# Editing a nanobody against an Alveolata GST C-terminal domain-containing protein

Target, a GST C-terminal domain-containing protein from Alveolata: MEIDEVLALSDDLARAWSYPLYIGMKPGNLGHAFASDEDKTAKTKEMREKFLAEEMPKFMGFYTKALEKSGGPFFCGQKVTIADLQILPQLRYYSRGVADFVPANTLEPFPVVTAWIARMLEVPQIKAWYASKQ

Starting nanobody, numbered sequentially along the chain: EVQLVESGGGLVQAGGFLRLSCELRGSIFSTYAMAWFRQAPGKEREFVAGMGLGTDYAEFVKGRFTISRDNAKSTVYLQMSSLKPEDTAIYFCARGFLGLEDTIPEFFSYWGRGTQVTVSS

Computed backbone of the complex, before any changes:
């Protein structure tokens, strides 16, 4: 798969996440006003759980196929490209427990993707970067 | 096509101020972190300020620069005050993932052309 095609998949995932992300955080920007914090939380939960049930498996399926077809350990073959560098923090976000109603183990069902994350964290420059943030 | 368009650079005297703007065109803005980097002649590109779920500033600009964003206009701003000659650089806008805490340039997939800021003594 070409780098531009992989980057477009990543943009599409980001687009699919936008409404679930912001409906509770910035509802006015989406033309929505909630009568209570309880109603806001319920809608946020509904949208994020729907995203995890419907969109997340679809995009993890696309990423799995891209990795299986790449001819190497990374999205576009044997070397790390800008596709890998964009997708790594995107997917780590879903694994960090920082978003309400998105469990830290959200990516556990997708072993090809989680193996790729593990490989990326062992790339020397990336490993050194995360070590320096301690 | 995704484009980042910086504006607002120029020549100012030390102690002055500038406001840089960066508009994202051709893609969704609100789900990504936006950051400013700078590069002085003969130096590596360095992080200045970033805004995703929260804000982060390089130590050398804390208290002098403020980053903000307007998601409706797909625009990120850098308000620069108390400018020093050592702030002279090309300032680049970049887009990264919203939950990104990293300031490594490789995690930013799209970059503007940059806008020159020159601070005279």
């Amino acid at each position: 798969m070409e780098i531009d095609e992989v980057l477009a998949l990543s943009d599409d995932l980001a687009r699919a996440w936008s409404y679930p992300l912001y409906i509770g955080m910035k509802p006015g920007n989406l033309g929505h006003a909630f009568a209570s914090d309880e109603d806001k939380t319920a809608k946020t939960k509904e949208m994020r759980e729907k995203f995890l049930a419907e969109e997340m498996p679809k995009f993890m399926g696309f990423y799995t196929k891209a990795l299986e077809k790449s001819g190497g350990p990374f999205f576009c073959g044997q070397k790390v490209t800008i596709a890998d560098l964009q997708i790594l923090p995107q997917l780590r976000y879903y694994s960090r427990g920082v978003a309400d109603f998105v469990p830290a183990n959200t990516l556990e069902p997708f072993p090809v993707v989680t193996a790729w994350i593990a490989r990326m964290l062992e790339v020397p420059q990336i490993k050194a970067w995360y070590a320096s943030k301690q | 096509e995704v484009q980042l368009v910086e504006s607002g650079g120029g020549l100012v005297q030390a102690g002055g101020f500038l406001r840089l703007s960066c508009e994202l065109r051709g893609s969704i803005f609100s789900t990504y972190a936006m950051a400013w980097f700078r590069q002085a002649p003969g130096k590596e590109r360095e992080f200045v300020a970033g805004m995703g779920l929260g804000t982060d500033y390089a130590e050398f600009v804390k208290g002098r620069f403020t980053i903000s964003r307007d998601n409706a206009k797909s625009t990120v701003y850098l308000q620069m005050s108390s400018l020093k000659p050592e702030d002279t650089a090309i300032y680049f806008c970049a887009r990264g993932f919203l939950g990104l805490e990293d300031t490594i340039p490789e995690f930013f997939s799209y970059w503007g052309r940059g806008t020159q800021v020159t601070v005279s003594s």

All structures here are computed, so every effect on binding is a prediction, not a measurement.

## 1. Leu98→Ile + Pro105→Ala

In the nanobody's CDR3, Leu98 rests against target Leu21, while Pro105 has no lasting target contact. What does Leu98→Ile + Pro105→Ala do?

Result: The candidate ranks higher and becomes the baseline. Ile98 still meets Leu21, Ala105 stays clear of the target, and binder Glu106 gains contact with target Trp129. The loop may settle differently, but neither edit can be credited alone.

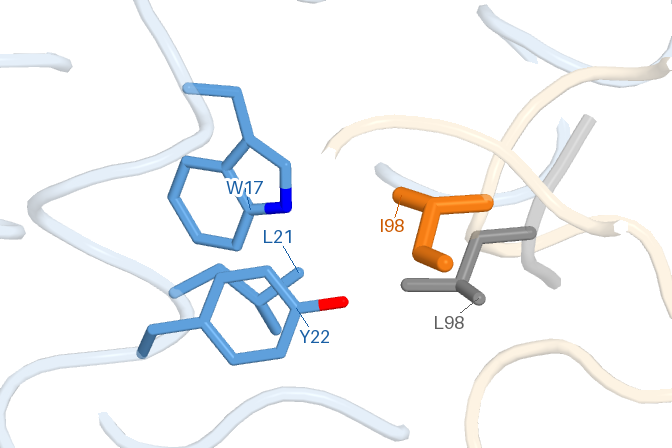
Leu98→Ile near target Trp17, Leu21 and Tyr22, with the old side chain gray, the new one orange and target residues blue. The close-ups each come from a single predicted structure, whose polar contacts are dashed; only those that persist from model to model count as bonds in the text.

## 2. Thr31→Ile + Phe107→Leu

Thr31 in CDR1 touches target Ser18, and Phe107 in CDR3 lies against target Leu85, Trp129 and Tyr130. How does Thr31→Ile + Phe107→Leu fare?

Result: Computed binding goes down, and the baseline stays. The candidate has no reliable placement on the target. Leucine may fill the hydrophobic site less well than an aromatic ring, though this pair cannot separate the edits.

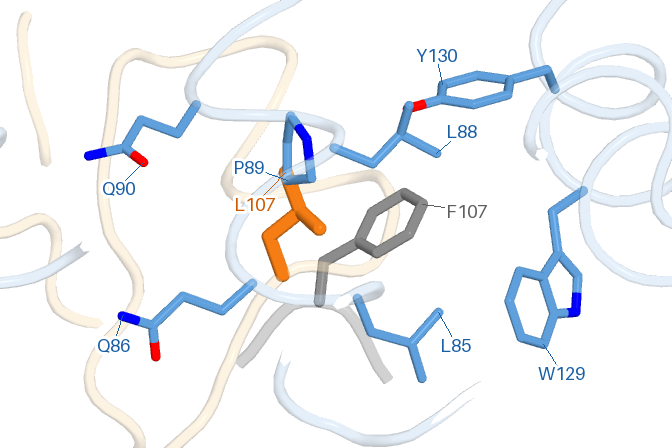
Phe107→Leu, overlaid on the earlier design's pose, near target Leu85, Trp129 and Tyr130.

## 3. Ser109→His

Ser109 in CDR3 hydrogen-bonds to target Gln86. What happens with Ser109→His?

Result: The modelled interaction gets much weaker, so Ser109 stays. No dependable binding arrangement emerges. Histidine can also form hydrogen bonds, but its ring is probably too bulky where a small hydroxyl fits.

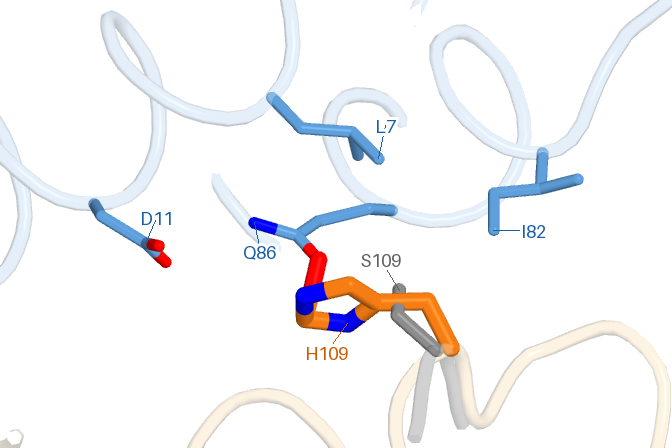
Ser109→His with target Leu7, Asp11, Ile82 and Gln86.

## 4. Thr31→Ile

Binder Thr31 sits against Ser18 on a target helix. What does Thr31→Ile do by itself?

Result: Computed binding rises sharply, making this the new baseline. Ile31 reaches target Ala14 and Arg15 as well as Ser18. Trading a hydroxyl for a larger nonpolar group likely covers more of the helix, including the hydrocarbon stem of Arg15. This also points to Phe107→Leu as the liability in candidate 2.

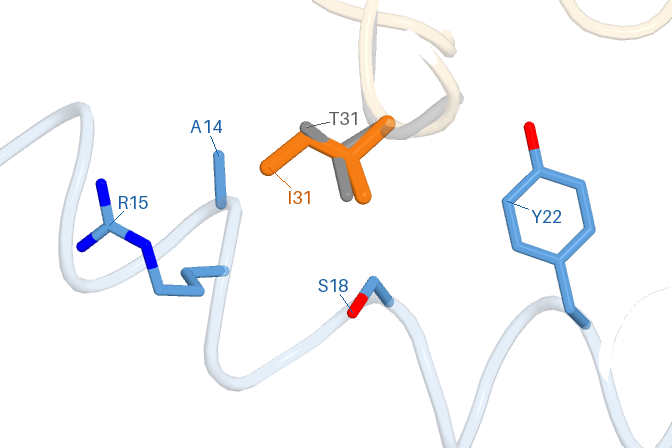
Thr31→Ile beside target Ala14, Arg15, Ser18 and Tyr22.

## 5. Asp102→Pro

Asp102 in CDR3 leans on target Tyr130. How does the design respond to Asp102→Pro?

Result: It ranks far lower, and the edit is dropped. The model cannot place the nanobody with confidence. Proline removes a charge and restricts the backbone, which may not suit the loop with its present neighboring residues.

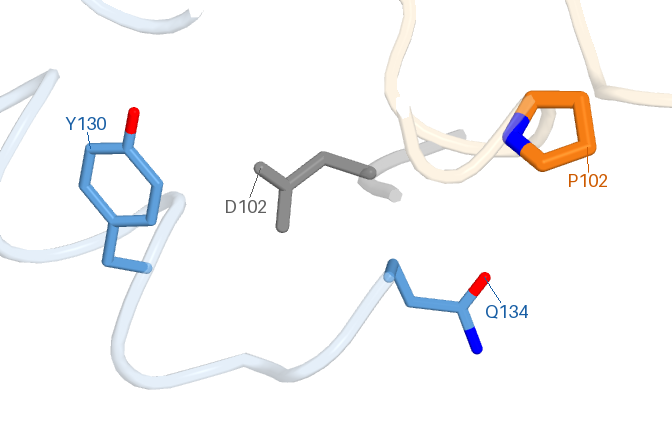
Asp102→Pro, overlaid on the earlier design's pose, near target Tyr130 and Gln134.

## 6. Gly99→Pro

The backbone of Gly99 in CDR3 hydrogen-bonds to target Arg96. What follows from Gly99→Pro?

Result: The edit is expected to reduce affinity greatly and is not kept. The structure of the complex is uncertain. Glycine allows backbone angles and close approaches that other residues do not, and the bond to Arg96 may depend on that freedom.

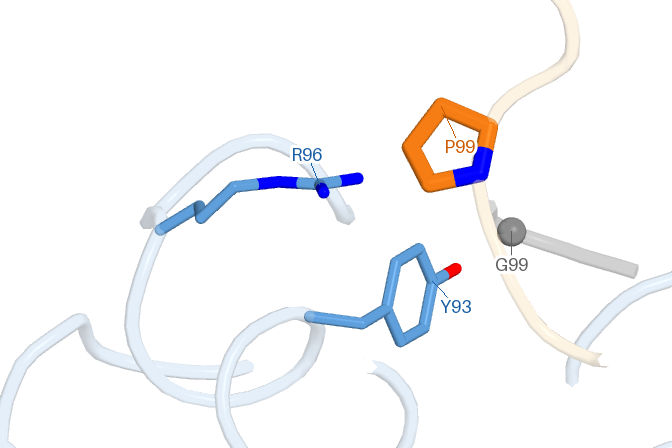
Gly99→Pro, overlaid on the earlier design's pose, near target Tyr93 and Arg96.

## 7. Glu101→Gly + Phe107→Leu

Glu101 in CDR3 lies against target Arg96 and forms a salt bridge with it. Binder Phe107 contacts target Leu85, Leu88, Pro89, Trp129 and Tyr130. What does Glu101→Gly + Phe107→Leu bring?

Result: Computed binding falls steeply, leaving the baseline in place. No trustworthy pose is found. Glycine cannot form the salt bridge and leucine lacks the aromatic ring, so either loss could contribute.

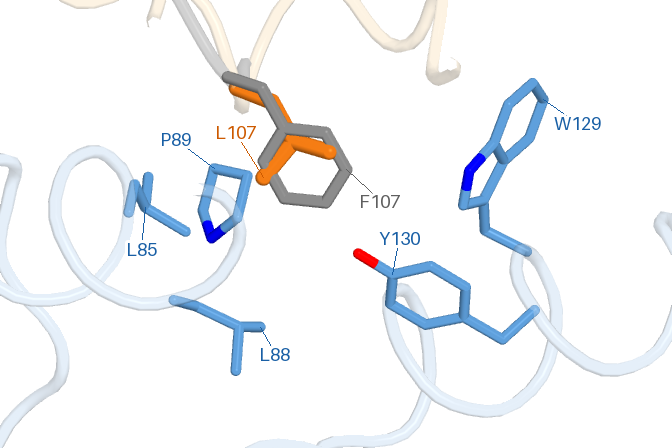
Phe107→Leu among target Leu85, Leu88, Pro89, Trp129 and Tyr130.

## 8. Ile28→Tyr + Phe107→Met

Ile28 in CDR1 touches target Arg15, while binder Phe107 occupies the site lined by target Leu85, Leu88, Pro89, Trp129 and Tyr130. Where does Ile28→Tyr + Phe107→Met rank?

Result: It falls far below the baseline and is set aside. Tyr28 still touches Arg15, but Met107 retains only Trp129, and binder Gly99 loses its bond to target Arg96. A slender methionine seems a poor substitute for the ring, although Tyr28 may share responsibility.

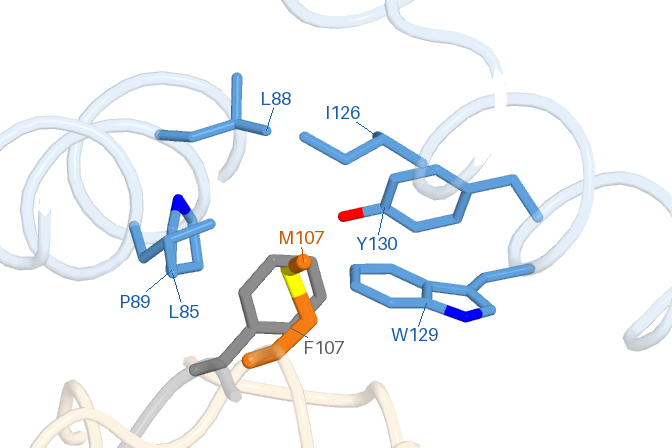
Phe107→Met among target Leu85, Leu88, Pro89, Ile126, Trp129 and Tyr130.

## 9. Phe97→Leu

Phe97 in CDR3 presses against target Gln90 and Tyr93. What is the effect of Phe97→Leu?

Result: The modelled interaction weakens greatly, so Phe97 remains. Leu97 touches target Gln86 and Gln90 but misses Tyr93. Binder Tyr32 loses its hydrogen bond to target Asp11 and its contact with Ala14, and the bond from binder Gly99 to target Arg96 disappears. The ring probably helps position both CDR1 and CDR3.

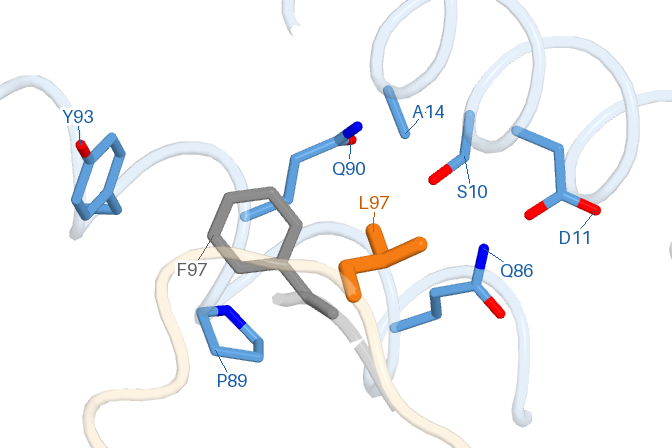
Phe97→Leu with target Asp11, Ala14, Gln86, Gln90 and Tyr93.

## 10. Thr103→Tyr

Thr103 in CDR3 makes no consistent contact with the target in the baseline. What comes of Thr103→Tyr?

Result: Computed binding goes up, and the edit is carried forward. Tyr103 makes no lasting contact either, but its neighbor Asp102 switches from target Tyr130 to Lys133. The contacts do not clearly explain the gain, which may come from a change in loop shape.

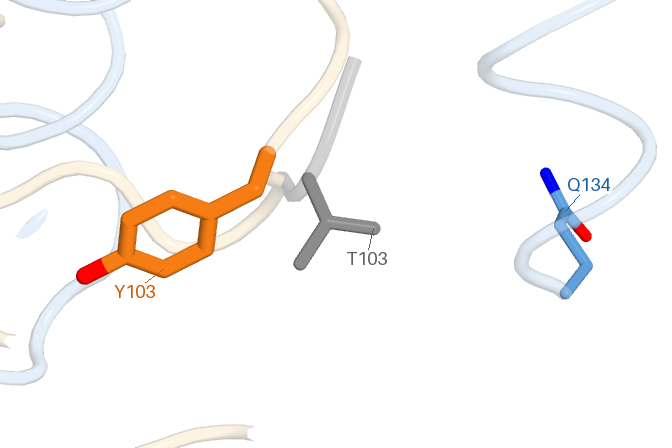
Thr103→Tyr near target Gln134.

## 11. Gly99→Tyr + Phe107→Gly

Binder Gly99 bonds through its backbone to target Arg96, and binder Phe107 meets target Leu85, Pro89, Trp129 and Tyr130. How does Gly99→Tyr + Phe107→Gly turn out?

Result: The pair is expected to cut affinity sharply and is discarded. The nanobody's position is left unresolved. Tyrosine could crowd the loop at 99, while glycine would leave the hydrophobic site at 107 empty. Their separate effects are unknown.

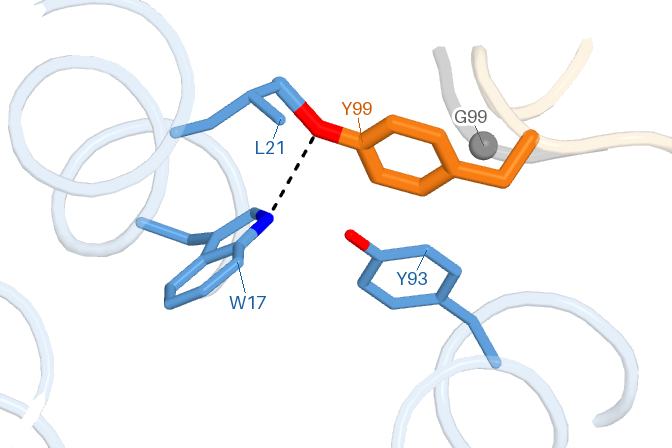
Gly99→Tyr near target Trp17, Leu21 and Tyr93.

## 12. Ile98→Val

Ile98 in CDR3 rests on target Leu21. What does Ile98→Val change?

Result: Computed binding is essentially unchanged, and the baseline keeps Ile98. The shorter Val98 only grazes target Leu21 and Tyr22, suggesting that tight packing here matters little.

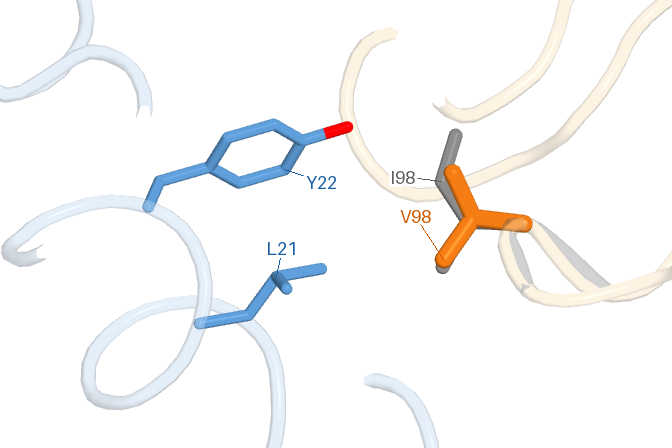
Ile98→Val beside target Leu21 and Tyr22.

## 13. Ile28→Tyr + Ile98→Asp

Binder Ile28 contacts target Arg15, and binder Ile98 contacts target Leu21. What happens with Ile28→Tyr + Ile98→Asp?

Result: The candidate ranks much lower and is not adopted. Tyr28 merely brushes target Ser18, and Asp98 holds no stable contact. Binder Ile31, Leu53 and Ile104 newly touch target Tyr22, Tyr93 and Tyr130, respectively, without making up the difference. A charge beside nonpolar Leu21 may be costly, as may the bulkier residue at 28.

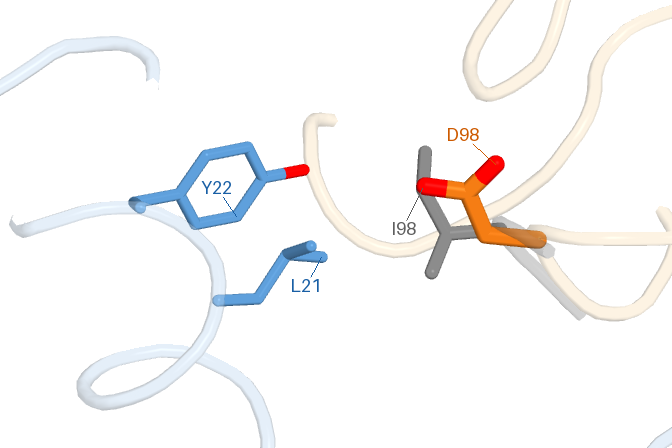
Ile98→Asp beside target Leu21 and Tyr22.

## 14. Phe107→Trp

Binder Phe107 nestles among target Leu85, Pro89, Trp129 and Tyr130. How does Phe107→Trp compare?

Result: The modelled interaction is about as strong as before, and Phe107 is retained. Trp107 preserves those contacts and also reaches target Leu88 and Ile126. The site appears to accept either aromatic side chain, with no clear reward for extra size.

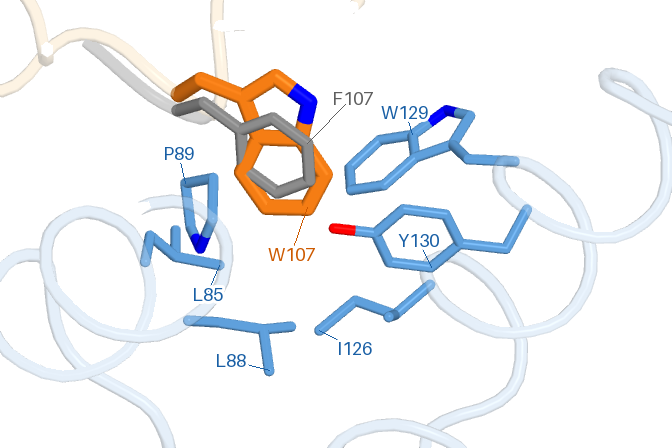
Phe107→Trp among target Leu85, Leu88, Pro89, Ile126, Trp129 and Tyr130.

## 15. Ile31→Thr

Ile31 in CDR1 now lies against target Arg15 and Ser18. What does the reversion Ile31→Thr do?

Result: Computed binding drops by a wide margin, so Ile31 stays. Thr31 touches only target Ala14. This mirrors candidate 4 and supports the idea that this helix face favors the larger, nonpolar side chain.

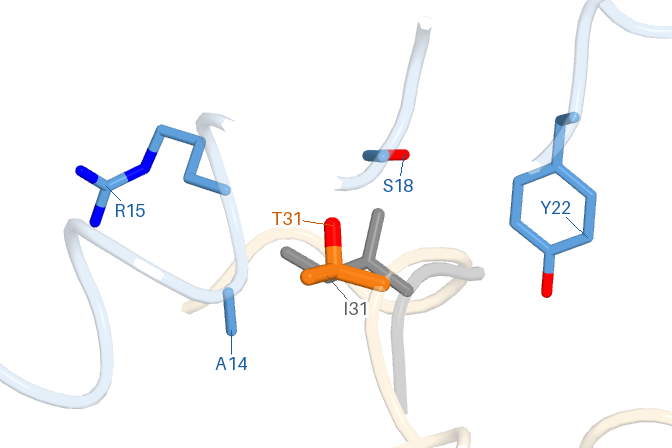
Ile31→Thr beside target Ala14, Arg15, Ser18 and Tyr22.

## 16. Asp102→Pro

Binder Asp102, now next to Tyr103, touches target Lys133. What does Asp102→Pro do in this setting?

Result: The edit is expected to enhance affinity and joins the baseline. Pro102 contacts both target Tyr130 and Lys133, although binder Glu101 no longer lies against target Arg96. This candidate differs from candidate 5 only by Thr103→Tyr, so the tyrosine may favor a loop shape that proline can adopt.

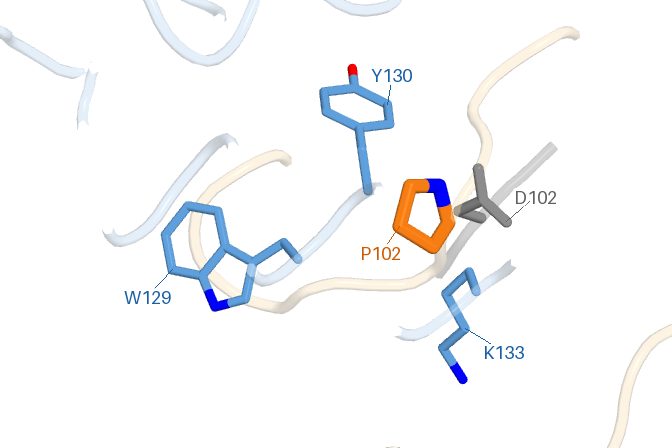
Asp102→Pro with target Trp129, Tyr130 and Lys133.

## The overall best design

Candidate 16 ranks far above the starting nanobody, and its interface is predicted with confidence. It carries Thr31→Ile + Leu98→Ile + Asp102→Pro + Thr103→Tyr + Pro105→Ala.

Final sequence: EVQLVESGGGLVQAGGFLRLSCELRGSIFSIYAMAWFRQAPGKEREFVAGMGLGTDYAEFVKGRFTISRDNAKSTVYLQMSSLKPEDTAIYFCARGFIGLEPYIAEFFSYWGRGTQVTVSS

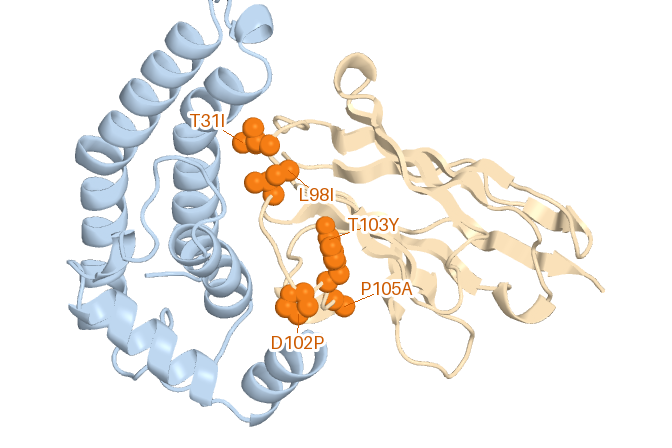
The whole final complex, with the target pale blue, the binder pale orange and side chains that differ from the start as orange spheres.

## What this target wants from a binder

The predictions favor aromatic side chains at two CDR3 positions on this helical surface. Phe97 meets target Gln90 and Tyr93, while Phe107 fills the site formed by target Leu85, Pro89, Trp129 and Tyr130, where tryptophan does about as well. In CDR1 they favor nonpolar Ile31 against target Arg15 and Ser18, with Ile28 also touching Arg15.

Small residues appear to suit two hydrogen-bonding positions: Gly99 opposite target Arg96 and Ser109 opposite target Gln86. The final model also pairs binder Arg95 and Tyr110 with target Asp11, and the backbone of binder Ser30 with target Tyr22, though these positions go untested. Position 98 tolerates isoleucine or valine, and Pro102 is favored only alongside Tyr103.

The predictions argue against threonine at 31, leucine at 97, proline at 99 and histidine at 109. Non-aromatic residues at 107, tyrosine at 28 or 99, aspartate at 98 and glycine at 101 also appear only in lower-ranked candidates, but always with another edit, so the case against each is less certain.